# Fitting a minibinder to an Aspergillus SnoaL-like protein

The target is a SnoaL-like domain-containing protein from Aspergillus: MSSVNLGQMGDGSGAQVATMQFIQQFYTLLDGESPEAAQEWSDMFADDAEFVTPVQTLGGRQAIRAQREEFWTQFPGLKHQPVRVYVSPFSPLDVVVINSYEFTGKDGQHVLSHTAAEFRLVESKDNRLVVQRLEIFLDPTVLGWK

The starting design is an 88-residue minibinder: MSEVKDMDIEGVKARVKYEKIGEDEIKARVYFGEDEDKPELEAVALINLKNGKIKIKAPKPELTEREWKLFGKVPKIAREIIEELRAA

Backbone model:
């Protein structure tokens, strides 16, 4: 299992560093193929989080975990590479990540494309960062979504 | 139960029973497998027609790998219901 490396970004503040570490872990677990990675990934969301794509809005951690299982079924081996991370100058909890992602399509063709992921993070009651809202902007036709 | 729909989602058979439970809210119960009386998995989706938001609930705290794959079909089933009702 490969890990995602964001490199050095931002001004190095403690809050910005924590956010960058959260984002690195998020994509490391997202690309993980084990049940443990899937559970740990879904636990990074608030219980009532929203996950928004061009084709649907999912409410709640259970729905988000379920969609991840379906995504693996449709796109085994898909990998994300964050290429740029933007942290709001007004809050280290507001983040946009530009990803490249790649997978092998049903015809054996290699596909490489990009997304923007808009994160709204909050600090949970146990003082860890969780995702309260994630919106993904992508060309849904690349994934066969309508 | 207001509506019943039989579906074949990517080789997985499902019977879906859904009804309006509010002005913009649909409750859908999904029975996976060949036999409604002994489904491989039974799941519930709550769908908001106004904003398209889908909430789903697992029937038990731990699902097997197979059950997670079935459960993962529920959002697509919910989207098809939304599309049908919006087209009507």
């Amino acid at each position: 299992m490969s890990s995602v490396n964001l490199g050095q970004m931002g001004d190095g503040s403690g809050a910005q560093v924590a956010t960058m570490q959260f984002i690195q872990q998020f994509y490391t677990l997202l690309d993980g193929e084990s049940p443990e990675a899937a559970q740990e990934w879904s636990d990074m969301f608030a219980d009532d989080a929203e996950f928004v794509t061009p084709v649907q809005t999912l409410g709640g951690r259970q729905a988000i975990r379920a969609q991840r299982e379906e995504f693996w079924t449709q796109f085994p081996g898909l990998k994300h590479q964050p290429v740029r991370v933007y942290v709001s100058p007004f809050s280290p909890l507001d983040v946009v990540v530009i990803n490249s992602y790649e997978f092998t399509g049903k015809d054996g063709q290699h596909v490489l494309s990009h997304t923007a992921a808009e994160f709204r993070l909050v600090e949970s009651k146990d003082n860890r960062l969780v995702v309260q809202r994630l919106e993904i902007f992508l060309d849904p036709t690349v994934l066969g979504w309508k | 139960m207001s509506e019943v729909k039989d579906m074949d989602i990517e080789g997985v058979k499902a019977r879906v029973k859904y009804e309006k439970i509010g002005e913009d809210e649909i409750k859908a119960r999904v029975y996976f497998g060949e036999d409604e009386d002994k489904p491989e998995l039974e799941a519930v989706a709550l769908i908001n027609l106004k904003n398209g938001k889908i909430k789903i609930k697992a029937p038990k705290p731990e699902l097997t790998e197979r059950e997670w794959k079935l459960f993962g079909k529920v959002p697509k089933i919910a989207r098809e219901i939304i599309e049908e009702l919006r087209a009507a």

The site pairs a target strand, around Gln56 to Gly59, with the helix that follows it. That helix presents small Ala63 and Ala66 among polar neighbors: Gln62, Arg65, Glu69 and Glu70. The binder lays its fifth strand along the target strand and its helix against the target helix.

Every structure here is a model, and every effect on binding is calculated rather than measured. Mutations are always in the binder, and each variant is built on and compared with the best design so far.

## Where strand meets helix

Ile56→Tyr is predicted to be very harmful. In the starting design, this strand residue rests against the target's Ala63. With tyrosine, the model cannot place the binder reliably, perhaps because the ring is too large for the space beside the target helix.

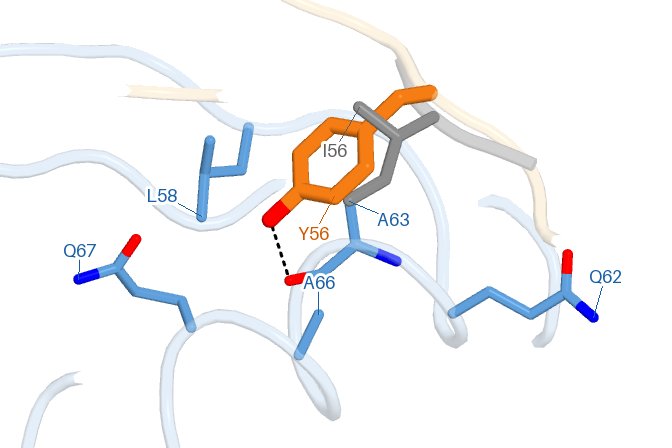
Ile56→Tyr near the target's Leu58, Ala63 and Ala66, with the old side chain gray, the new one orange and target residues blue. Dashes in these pictures mark polar contacts in a single prediction; the text goes by what most predictions agree on, which may be fewer bonds.

A variant combining Glu10→Leu, Lys53→His, Phe71→Ile and Pro75→Lys scores far below the starting design. Replacing Glu10 removes a negative charge near the target's Glu70. But the binder also gives up Lys53, which forms a salt bridge with the target's Glu50, and alters the side chains touching the target's Ala66 and Leu58. No dependable binding arrangement emerges, and the blame cannot be assigned to one mutation.

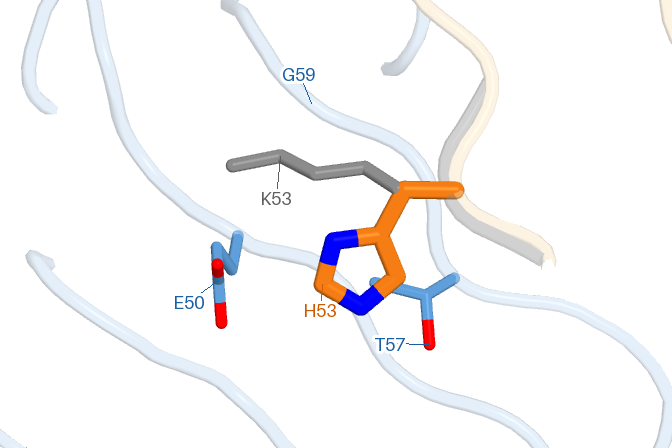
Lys53→His, overlaid on the earlier design's pose, with the target's Glu50, Thr57 and Gly59.

## The helix-to-helix face

Together, Glu10→Tyr, Trp68→Gln, Phe71→Lys and Lys73→Ala are expected to hurt. The binder loses Trp68, which lies across the target's Arg65, Ala66 and Glu69, and Phe71, which covers Ala66. Its Lys73 salt bridge to the target's Glu70 goes too. Stripping so much from one helix could explain why the docking becomes uncertain.

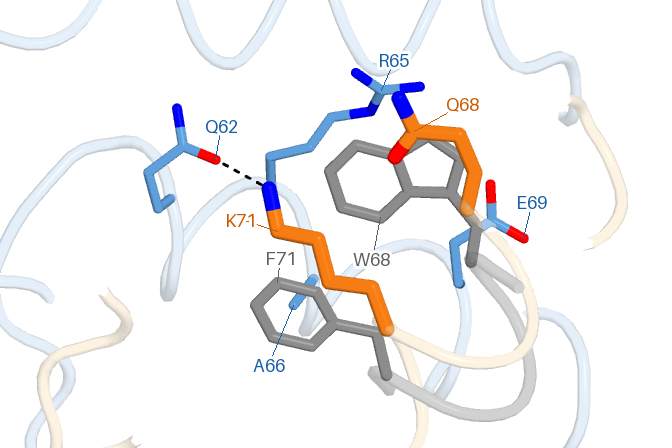
Trp68→Gln and Phe71→Lys beside the target's Arg65, Ala66 and Glu69.

Trp68→Arg is predicted to boost binding greatly, and this variant becomes the best design so far. Like tryptophan, arginine packs against the target's Arg65 and Ala66, but it also forms a salt bridge with Glu69. That pairing appears to outweigh the cost of sitting near positively charged Arg65.

The binder also shifts, sliding along the target strand. Its Lys53 leaves the target's Glu50, Thr57 and Gly59 for Pro54 and Val55. Its Ile54 now makes backbone hydrogen bonds with the target's Val55 and Thr57, while its Ile56 takes over the pairing with Thr57 and Gly59. The gain may owe as much to this new alignment as to the salt bridge.

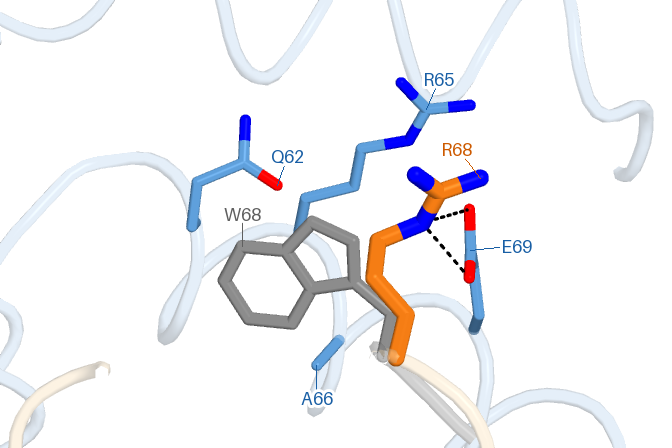
Trp68→Arg with the target's Arg65, Ala66 and Glu69, the old binder overlaid on the new pose.

Lys76→Gln is predicted to be harmless but no help, so lysine stays. The mutation removes a salt bridge to the target's Glu70, and glutamine finds no lasting contact. Charge pairs exposed to water often contribute little, which may be the case here.

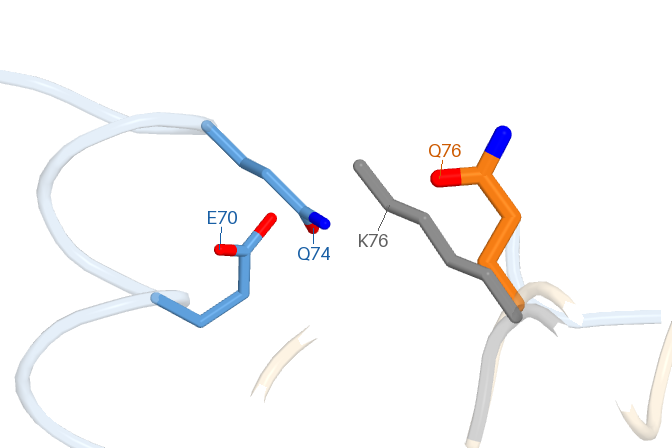
Lys76→Gln near the target's Glu70 and Gln74.

## Along the paired strands

Ile56→Val scores about level with the best design so far and is not kept. Both residues make backbone hydrogen bonds with the target's Thr57 and Gly59 and pack against Leu58. Both also branch close to the backbone, a shape that suits strands. A compact hydrophobic side chain seems sufficient here, although the bulkier tyrosine was tested only before the binder shifted.

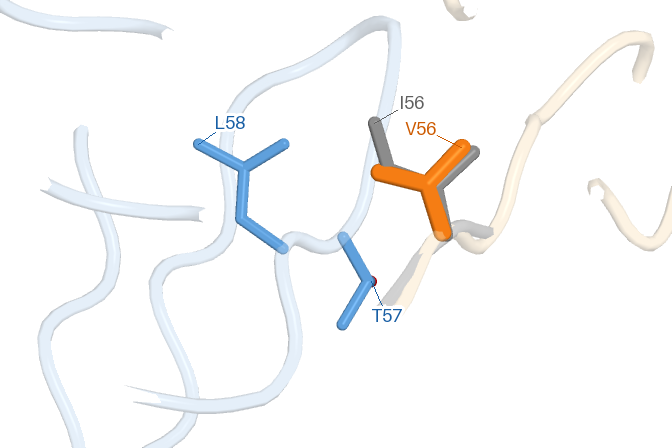
Ile56→Val beside the target's Thr57 and Leu58.

With Gly52→Met, predicted binding is essentially unchanged, and glycine remains. Either residue only grazes the target's Val55, so the longer side chain finds little to hold.

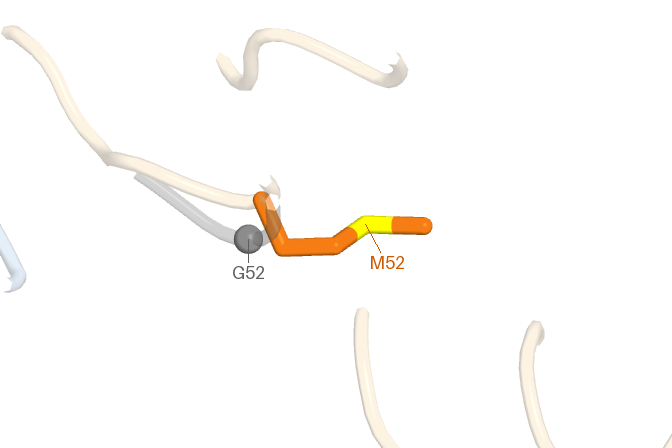
Gly52→Met, with no target residue near enough to be drawn.

Ile54→Tyr is expected neither to help nor to hurt. The backbone bonds to the target's Val55 and Thr57 persist, and tyrosine adds packing and a hydrogen bond with Gln56. The binder's Lys55 also settles against the target's Thr57. These additions bring no evident benefit, suggesting that position 54 contributes mainly through its backbone. Isoleucine stays.

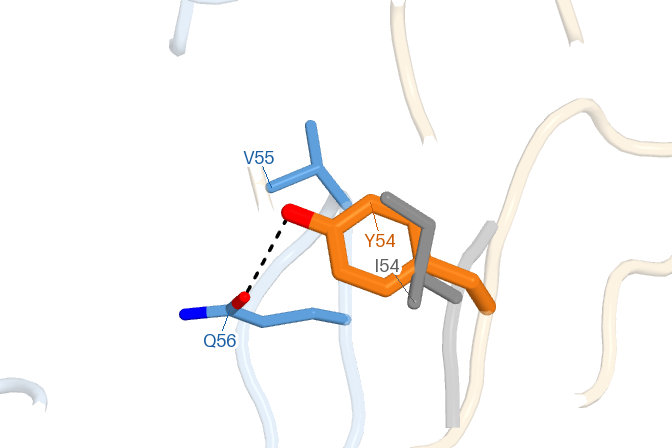
Ile54→Tyr next to the target's Val55 and Gln56.

The combination of Lys53→Gln, Lys57→Leu, Ala58→Phe and Leu63→Asn is predicted to diminish binding sharply. All the original residues touch the target: Lys53 at Pro54 and Val55, Lys57 at Gly59, and the loop residues Ala58 and Leu63 at Gln62. With the strand and the loop after it both altered, the model finds no convincing placement, and the individual effects cannot be separated.

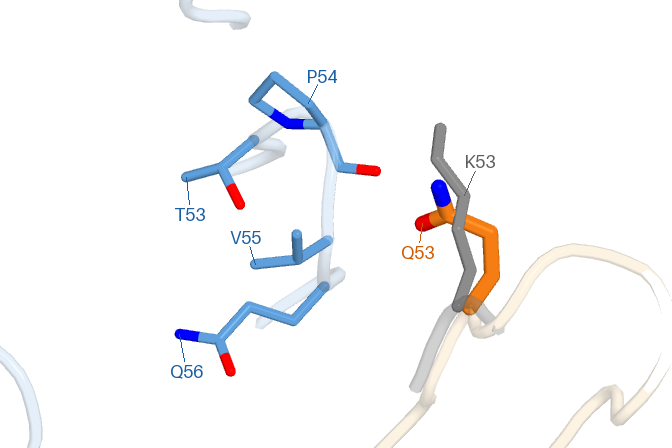
Lys53→Gln, overlaid on the earlier design's pose, with the target's Thr53 through Gln56.

Ala58→Tyr alone scores far below the best design so far. Alanine tucks against the target's Gln62, where the target strand gives way to the helix, and tyrosine leaves the docking unresolved. A ring probably does not fit this corner. Phenylalanine may have met the same problem in the previous variant.

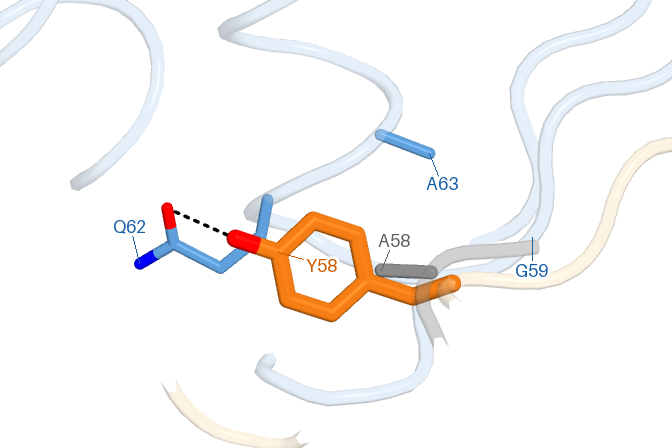
Ala58→Tyr near the target's Gly59, Gln62 and Ala63.

Lys55→Leu is expected to hurt badly. The lysine only brushes the target's Thr57, yet with leucine the binder has no well-defined position. So slight a contact does not explain so large a loss.

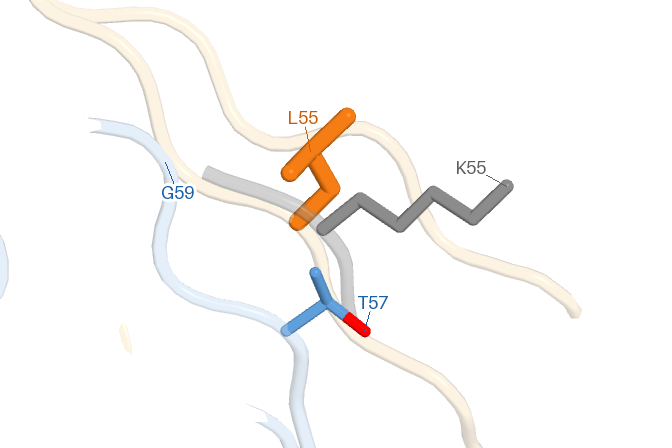
Lys55→Leu, overlaid on the earlier design's pose, with the target's Thr57 and Gly59.

## Across the interface and its surroundings

Lys27→Arg, Pro39→Asp, Lys55→Thr and Phe71→Leu are together predicted to be helpful, and all are carried forward in the new best design so far. Positions 27 and 39 have no steady contact with the target before or after. Thr55 packs against the target's Thr57, which lysine hardly reached. On the helix, Leu71 touches both of the target's alanines, Ala63 and Ala66, where phenylalanine touched only Ala63 in the shifted arrangement. The binder's Ala58 also gains contact with the target's Ala63, while its Leu63 loses a backbone hydrogen bond to Gln62.

A closer fit at positions 55 and 71 is a plausible explanation, though neither mutation is tested alone. Threonine favors strands and, like lysine but unlike leucine, has a polar group, which may matter at position 55.

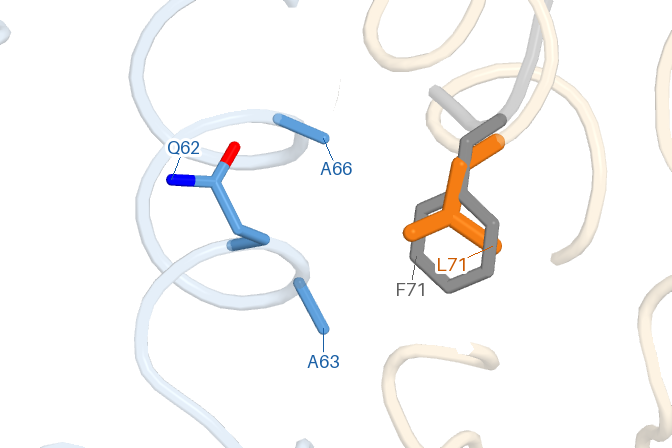
Phe71→Leu facing the target's Gln62, Ala63 and Ala66.

A variant carrying Lys53→Gly, Glu62→Val, Leu63→Phe and Arg68→Ile is predicted to be very harmful. Glycine removes a side chain that packs on the target's Val55 and Gln56 and hydrogen-bonds to the Thr53 backbone. Isoleucine cannot form the salt bridge to the target's Glu69, and the loop mutations change residues lying by its Gln62. Any of these could contribute to the lack of a reliable modelled fit.

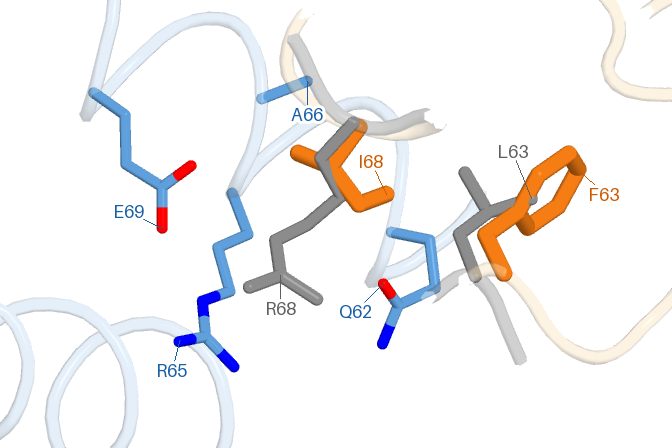
Arg68→Ile and Leu63→Phe, overlaid on the earlier design's pose, with the target's Gln62, Arg65 and Glu69.

With Val12→Phe, Glu19→Arg, Asp39→Pro and Arg68→Trp, the design scores far below the best design so far. Only position 68 holds steady contact with the target. Tryptophan still packs there, but the salt bridge to the target's Glu69 disappears and the binder shifts. Its Lys53 returns to the target's Glu50, its Ile54 loses the backbone bond to Val55, and its Thr55 leaves Thr57. This largely reverses the earlier slide and points to position 68, although the other mutations may contribute.

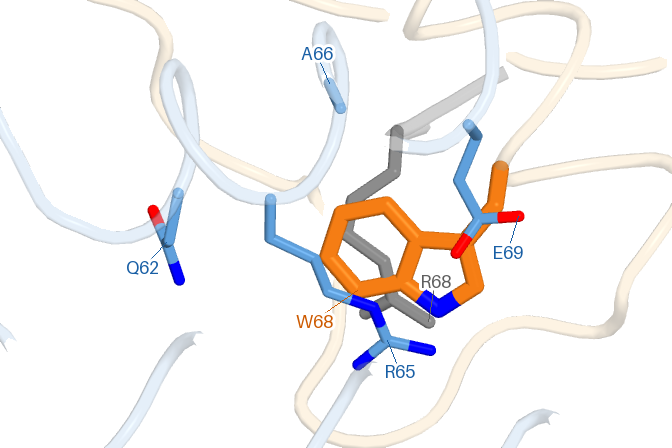
Arg68→Trp beside the target's Arg65, Ala66 and Glu69.

Ser2→Glu makes no real difference to predicted binding and is not adopted. The position lies in the binder's first strand, where neither side chain engages the target.

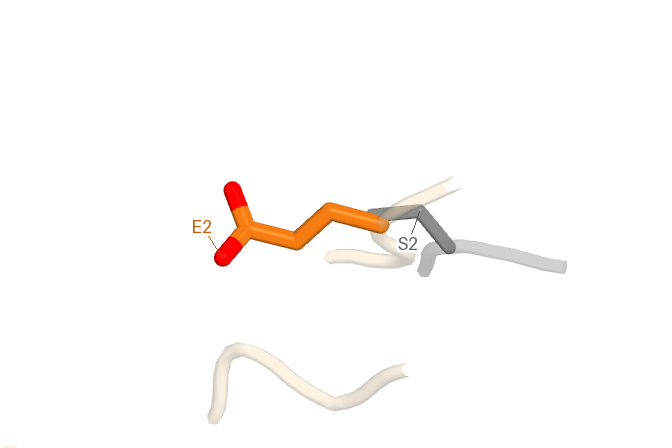
Ser2→Glu, with no target residue within drawing range.

Lys53→Arg is predicted to be neutral, so lysine is retained. Arginine keeps the packing on the target's Val55 and Gln56 and the hydrogen bond to the Thr53 backbone. It adds bonds to Thr57 and to the backbones of Pro54 and Gln56. These may merely replace bonds to water, leaving little net gain.

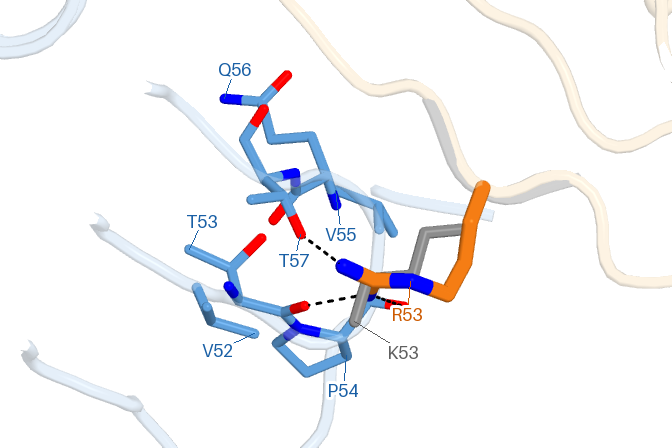
Lys53→Arg alongside the target's Val52 through Thr57.

## The assembled interface

The best design overall carries Lys27→Arg, Pro39→Asp, Lys55→Thr, Trp68→Arg and Phe71→Leu. It scores far above the starting design, and its interface is modelled with confidence.

Its sequence is: MSEVKDMDIEGVKARVKYEKIGEDEIRARVYFGEDEDKDELEAVALINLKNGKITIKAPKPELTERERKLLGKVPKIAREIIEELRAA

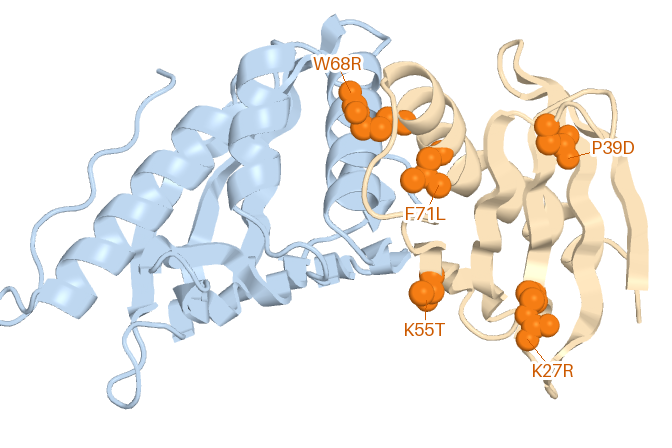
The final complex, with the target pale blue, the binder pale orange and side chains that differ from the start shown as orange spheres.

## What this target wants

Along the target's Val55 to Gly59, the predictions favor backbone pairing through binder positions 54, 56 and 58. Position 56 suits isoleucine or valine against the target's Leu58, and position 58 suits a small alanine. Position 54 accepts isoleucine or tyrosine, and position 53 lysine or arginine. Threonine at 55 is favored as part of a group.

On the target helix, the clearest preference is for arginine at binder position 68, paired with the target's Glu69. Leucine at 71, also supported only in combination, covers the target's Ala63 and Ala66. The binder's Leu63 rests on Gln62 and its Lys73 pairs with Glu70, though neither is tested alone.

The predictions argue against tyrosine at 56 or 58, leucine at 55, and giving up Arg68. They show little reward for extra side-chain hydrogen bonds along the strand, so the priority is to keep the strands aligned, the corner beside the target helix uncrowded and the target's Glu69 paired.